Mutations in an antibody Fv against a DUF465 domain-containing protein

The target is a DUF465 domain-containing protein from Pseudomonadota: MLEHHPLVKEFPEHAETIHNLKETDNHFHKLFNEYETLDKEIFRIEANQEAVTDHDLTNLKKQRRRVKDMLYNQVLQTKEVV

The starting Fv, numbered sequentially along each chain: VH: EVQLVESGGGLVQPGGSLRLSCAASEFTFRLYNMSWVRQAPGKGLEWVSVIDMEGSTQYADSVKGRFTISRDNSKNTLYLQMNSLRAEDTGVYYCARSTVYTIDYWGQGTLVTVSS VL: DIQMTQSPSSLSASVGDRVTITCQASQDISKFLNWYQQKPGKAPKLLIFDASTLQTGVPSRFSASGSGTDFTFTISSLQPEDIATYYCHQLYDYPYTFGQGTRLEIK

Computed backbone of the complex, before any changes:
Amino acid sequence: MLEHHPLVKEFPEHAETIHNLKETDNHFHKLFNEYETLDKEIFRIEANQEAVTDHDLTNLKKQRRRVKDMLYNQVLQTKEVV
Amino acid sequence: EVQLVESGGGLVQPGGSLRLSCAASEFTFRLYNMSWVRQAPGKGLEWVSVIDMEGSTQYADSVKGRFTISRDNSKNTLYLQMNSLRAEDTGVYYCARSTVYTIDYWGQGTLVTVSS
Amino acid sequence: DIQMTQSPSSLSASVGDRVTITCQASQDISKFLNWYQQKPGKAPKLLIFDASTLQTGVPSRFSASGSGTDFTFTISSLQPEDIATYYCHQLYDYPYTFGQGTRLEIK
Repeated sequence: MLEHHPLVKEFPEHAETIHNLKETDNHFHKLFNEYETLDKEIFRIEANQEAVTDHDLTNLKKQRRRVKDMLYNQVLQTKEVV
Repeated sequence: EVQLVESGGGLVQPGGSLRLSCAASEFTFRLYNMSWVRQAPGKGLEWVSVIDMEGSTQYADSVKGRFTISRDNSKNTLYLQMNSLRAEDTGVYYCARSTVYTIDYWGQGTLVTVSS
Repeated sequence: DIQMTQSPSSLSASVGDRVTITCQASQDISKFLNWYQQKPGKAPKLLIFDASTLQTGVPSRFSASGSGTDFTFTISSLQPEDIATYYCHQLYDYPYTFGQGTRLEIK
């Protein structure tokens, strides 16, 4: 079964940090929303087997990966300061 | 190859209105954010607006309340409704395809002239 | 708003020269910085994204580096076809601002 990849499920050990950053950091909140939009759309395409080009689907997955990496790095940097 | 073709530019008097269109082809339109960027004659680039895949919008302060970005995914078309036009809105308006980290393809632009 | 300041505003250089343009952000923008080339009468073209990654099809004489607030764009050996205005552009936060541009001419 295809699954969504919510950020909290990708990094369960960081759930509290993710929640705090989402509420306190506007840039993190923006990236978090962009991640969720990308993840939802990728799931919809794959679940419905939509006829999109491989290039377009690959580009969405690259964007999701890029945003995920940026969110993760900010989580690690926040924990490092504490 | 990604194609973006703007139309609807022209001469309009101050306080007037104009609607720009951008016809998109050769990519899956609904899967991209779309932007407008403008350039006054002899000047630099100015970001105007973006609309995301879910229809959420953002605007430069200089156009908030006057301009409305919209999209029709069934027609592969991006729009910019420009109201209360001013002389400083004069310029070439580019339709552009966006991702979360780029603006990667641009149309040729359409000229808007606001003059009495 | 995040302000982007380019230096210099214009320059002239000879074919074969190394050209360097800098861009400074008014706050930390991480690597959310792209470089565009605009030739006279044409639409802009993406050259570099994520501060340092070359777009497909862009010649290797173009390069860039930086993170945070200070960014550098370099043409290692200037060619006649590189006559253009170059812009930096941040996509860290709205509004997504451009630098004022650097006009490059061949001397």

All complexes here are computer models, and the binding outcomes are predicted from them rather than measured.

The first mutant combines heavy E54R with light Y94F. Heavy E54 hydrogen-bonds to target T37 and forms a salt bridge with target K40, while light Y94 rests against target K30. Predicted affinity decreases sharply. The mutant has no reliable modeled pose. Repulsion between the arginine and target K40 is plausible, but the light mutation may also contribute.

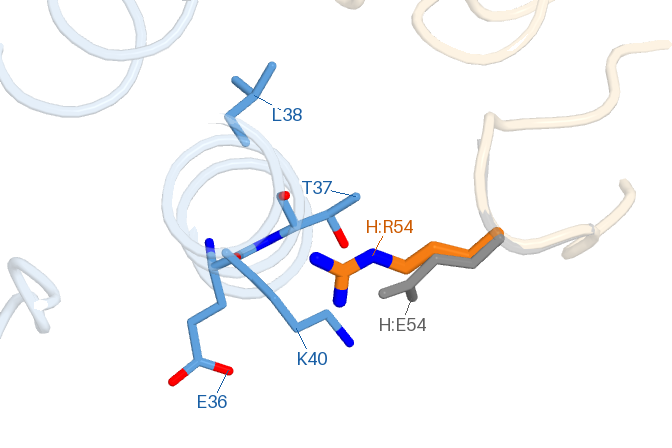
Heavy E54R overlaid on the parent's pose near target T37 and K40, with the old side chain gray, the new one orange and target residues blue. Here and below, any dashes link polar atoms that lie close in one sampled model; some don't hold up in repeat predictions, and the text doesn't count them.

Heavy L31G comes paired with light S30T. Heavy L31, in CDR-H1, sits among target E41, I45, V52 and L60, whereas light S30 only grazes target M70. The pair is predicted to be very harmful. No convincing complex emerges, probably because glycine leaves a largely hydrophobic patch unfilled, although the two mutations are not separated.

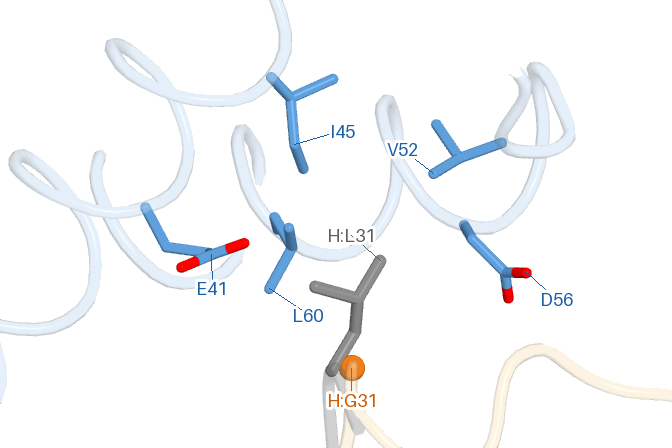
Heavy L31G overlaid on the parent's pose, with target E41, I45, V52 and L60.

Heavy L31Y alone puts a large aromatic residue in place of the leucine on that patch. This mutant is predicted to bind much more weakly. It too lacks a dependable pose. Taken with the glycine result, this suggests a site suited to a medium-sized aliphatic side chain.

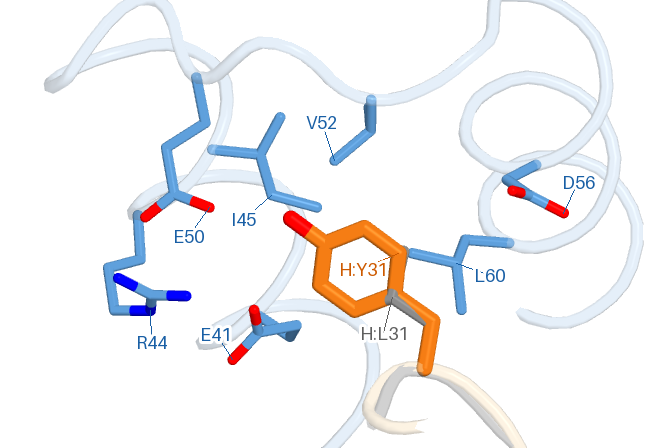
Heavy L31Y overlaid on the parent's pose, with target E41, I45, V52 and L60.

The next mutant carries heavy E54L and heavy T99D, replacing the CDR-H2 glutamate beside target T37 and K40 and a CDR-H3 threonine that touches target Q63. Predicted affinity increases, and this becomes the parent. Heavy L54 lies against target T37 and K40, and heavy D99 stays on target Q63. Elsewhere, light D93 and Y96 gain packing on target H27 and K30 respectively, while heavy Y32 loses its hydrogen bonds to target D56 and N59. Nonpolar contact at heavy 54 may be worth more than the salt bridge, but either mutation could account for the gain.

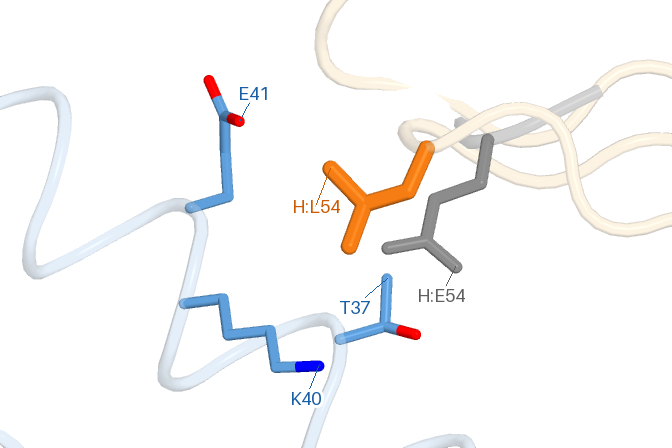
Heavy E54L beside target T37, K40 and E41.

Light Y96R replaces a CDR-L3 tyrosine that leans on target K30 and hydrogen-bonds to it. The mutation is predicted to be strongly harmful. The arginine finds no lasting partner, the backbone of light L91 loses its hydrogen bond to target K30, and light F32 leaves target H27. A positive charge near the lysine likely unsettles this part of the interface.

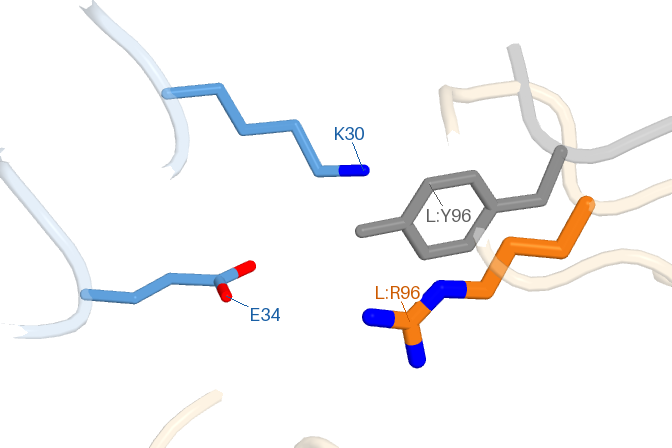
Light Y96R with target K30 and E34.

Heavy R30L and heavy L54R are made together. Heavy R30 forms salt bridges with target E41 and E50 despite the nearby target R44, and heavy L54 covers target T37 and K40. A large decrease in predicted affinity follows. Heavy L30 merely brushes target R44, while heavy R54 pairs with target E41 but sits close to the positive target K40. The lost salt bridges and the new repulsion may both matter.

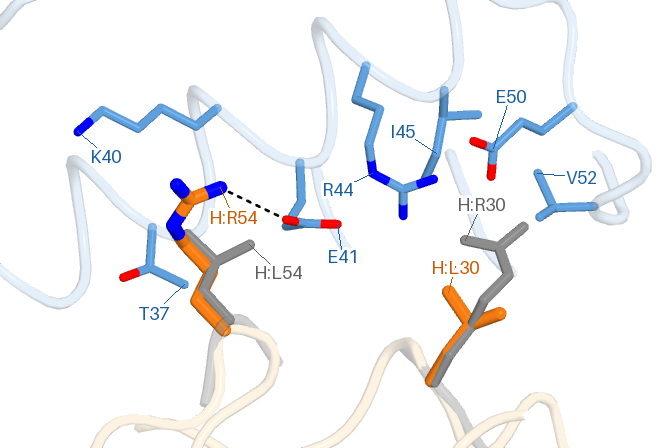
Heavy R30L and L54R among target T37, K40, E41, R44 and E50.

Heavy G55S adds a small side chain at a CDR-H2 position with no stable target contact. It is predicted to be harmless but brings no clear gain, so the parent stays. The serine does not engage the target either, which probably explains the tolerance.

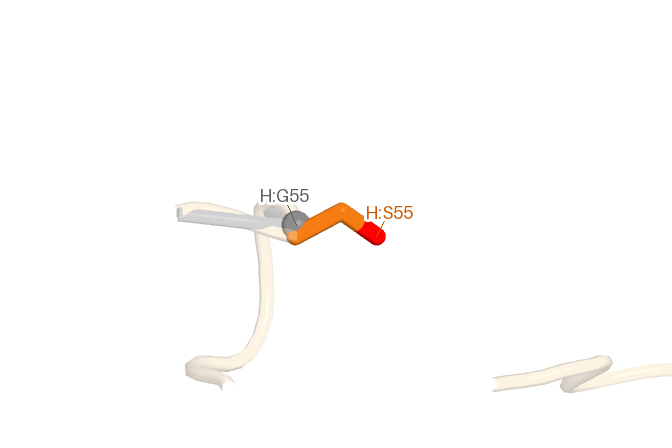
Heavy G55S, with no target residue near enough to draw.

Light Y92F removes the hydroxyl from a residue that meets target H27 through packing and a backbone hydrogen bond. The mutant is predicted to bind more weakly. Phenylalanine keeps both interactions, so the contacts do not explain the decrease.

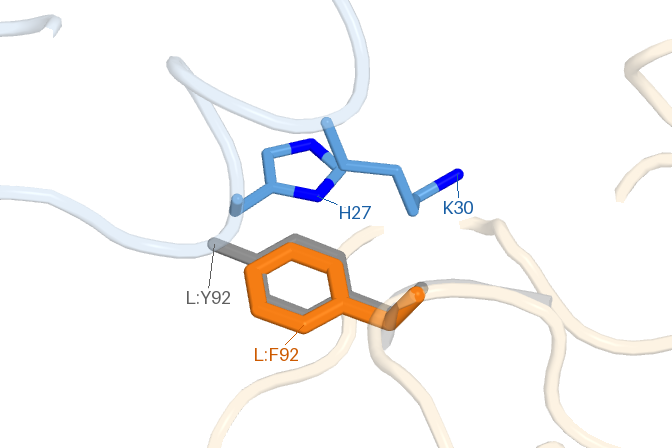
Light Y92F next to target H27 and K30.

Heavy L54N exchanges the leucine on target T37 and K40 for a polar residue of similar size. Predicted affinity decreases. The asparagine hydrogen-bonds to target T37 but gives up the packing, and neighboring heavy M53 comes away from target L38, E41 and L60. The new bond seems a poor trade for the close fit of this loop.

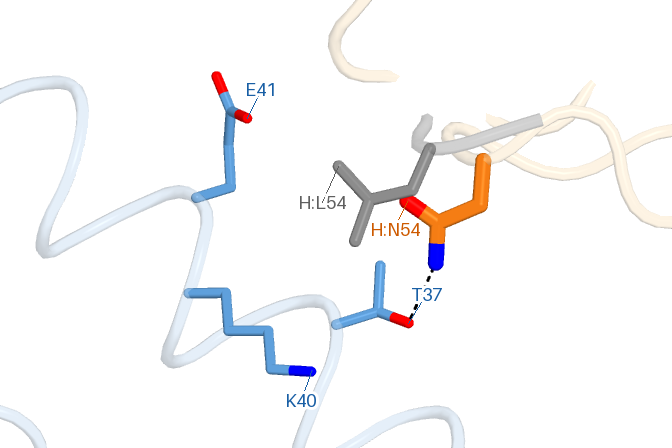
Heavy L54N with target T37, K40 and E41.

In CDR-H1, heavy T28I replaces a threonine that hydrogen-bonds to target D56. The change is predicted to be harmful. Isoleucine still touches the aspartate but cannot make that bond, and heavy M53 loses contact with target L60. The carboxylate probably prefers a polar partner.

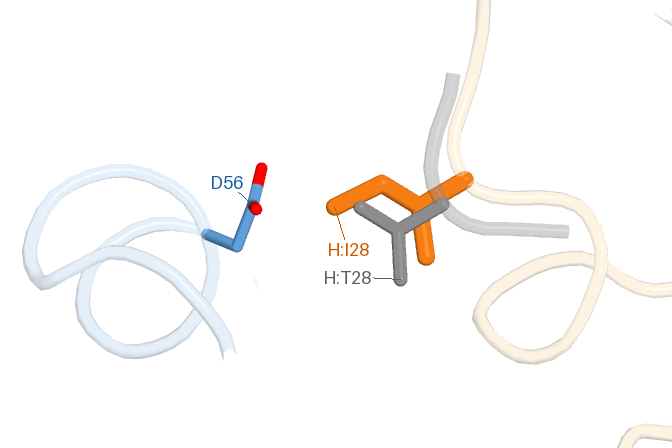
Heavy T28I beside target D56.

Heavy L54F enlarges the residue on target T37 and K40, and the accompanying heavy D99T restores the original residue at target Q63. This combination is predicted to bind more weakly than the parent. Yet the phenylalanine also reaches target E41, the threonine keeps target Q63, and heavy Y32 regains its hydrogen bond to target N59. The contacts offer no clear explanation, and the cost could lie in either mutation.

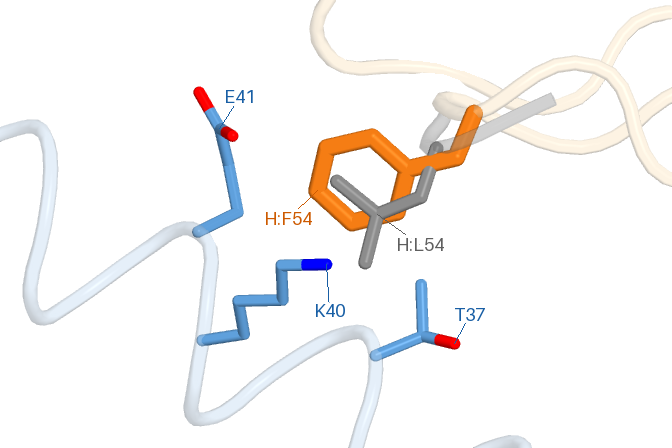
Heavy L54F against target T37, K40 and E41.

Heavy V100N alters a CDR-H3 valine that nestles among target E34, Q63 and V67 and hydrogen-bonds to that glutamine through its backbone. Predicted affinity decreases steeply. The asparagine retains only target E34, and heavy M53 and L54 lose some packing as well. A polar amide appears ill suited to a spot where valine may help seat the neighboring loop.

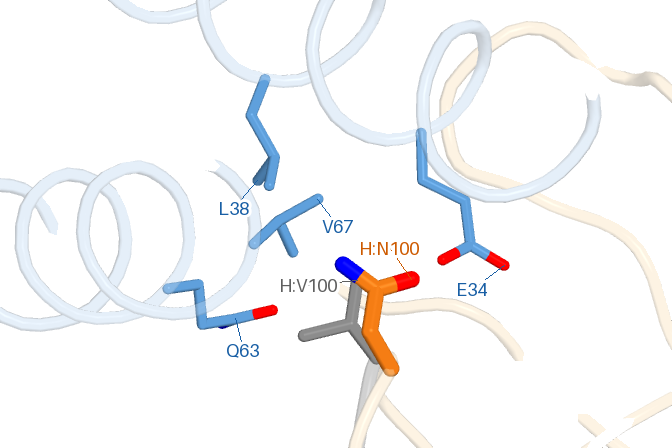
Heavy V100N among target E34, L38, Q63 and V67.

Light S30D and light Y96D are introduced together. In the parent, light S30 has no persistent target contact, while light Y96 packs and hydrogen-bonds with target K30. The pair is predicted to be helpful and is carried forward in the new parent. Light D30 remains off the target, light D96 only skims target K30, and heavy V100 loses its packing on target Q63. Attraction to the lysine would fit the opposite result with light Y96R, but no salt bridge appears and neither aspartate is tested alone.

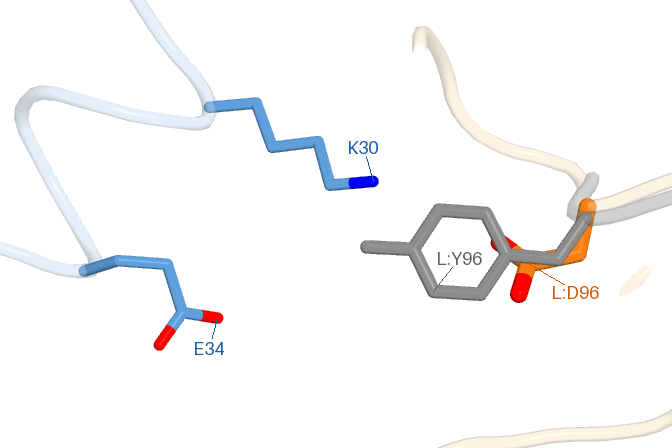
Light Y96D near target K30 and E34.

Heavy T102S trims a methyl group from a CDR-H3 residue that makes no sustained contact with the target. The mutant is predicted to bind more tightly and becomes the parent. The serine also stays clear of the target, but heavy V100 and Y101 now press against target Q63 and heavy L31 against target I45, while heavy Y101 leaves target M70. The benefit is likely indirect, through how the loop settles.

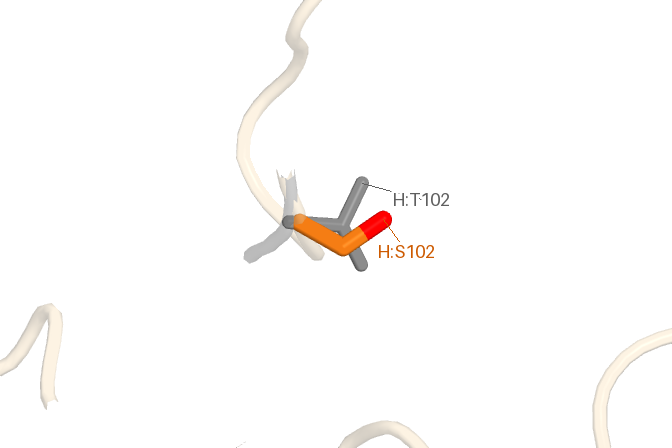
Heavy T102S, with no target residue within drawing range.

Heavy M53L is combined with light D93L. Heavy M53 spans target T37, L38, E41 and L60, and light D93 touches target H27 and hydrogen-bonds to its backbone. Predicted affinity is essentially unchanged, and the parent is kept. Heavy L53 holds only target E41, while light L93 loses the hydrogen bond but lies against target N26 and H27. Gains and losses may cancel, or both positions may simply tolerate leucine.

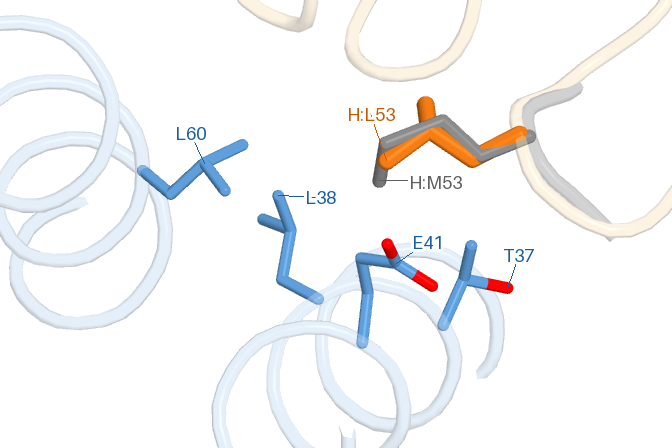
Heavy M53L with target T37, L38, E41 and L60.

The best design carries heavy E54L, T99D and T102S with light S30D and Y96D. It has a confidently modeled interface and is predicted to bind far more tightly than the starting Fv.

Its sequence: VH: EVQLVESGGGLVQPGGSLRLSCAASEFTFRLYNMSWVRQAPGKGLEWVSVIDMLGSTQYADSVKGRFTISRDNSKNTLYLQMNSLRAEDTGVYYCARSDVYSIDYWGQGTLVTVSS VL: DIQMTQSPSSLSASVGDRVTITCQASQDIDKFLNWYQQKPGKAPKLLIFDASTLQTGVPSRFSASGSGTDFTFTISSLQPEDIATYYCHQLYDYPDTFGQGTRLEIK

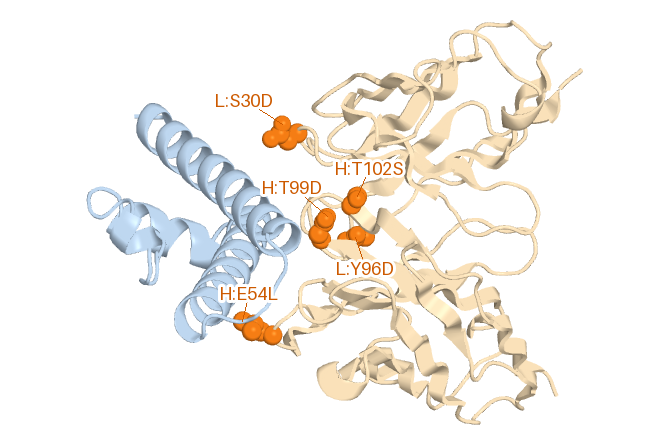
The whole final complex, with the target pale blue, the binder pale orange and side chains that differ from the start as orange spheres.

Against this target, the predictions favor moderately sized nonpolar side chains on the helices: heavy L31 on target I45 and L60, heavy L54 on target T37 and K40, and heavy V100 on target E34, Q63 and V67. Methionine or possibly leucine serves at heavy 53. Around these, they favor a hydrogen-bonding threonine at heavy 28 for target D56, tyrosine at light 92 on target H27, and serine over threonine at heavy 102. The best model also keeps salt bridges from heavy R30 to target E50 and from light D50 to target R66. Aspartates at heavy 99, light 30 and light 96 are supported only as parts of paired mutations.

The predictions argue against arginine near target K30 and probably K40, asparagine at heavy 54 or 100, and tyrosine or probably glycine at heavy 31. Extra contacts alone do not ensure higher predicted affinity, and a residue that does not touch the target can still matter.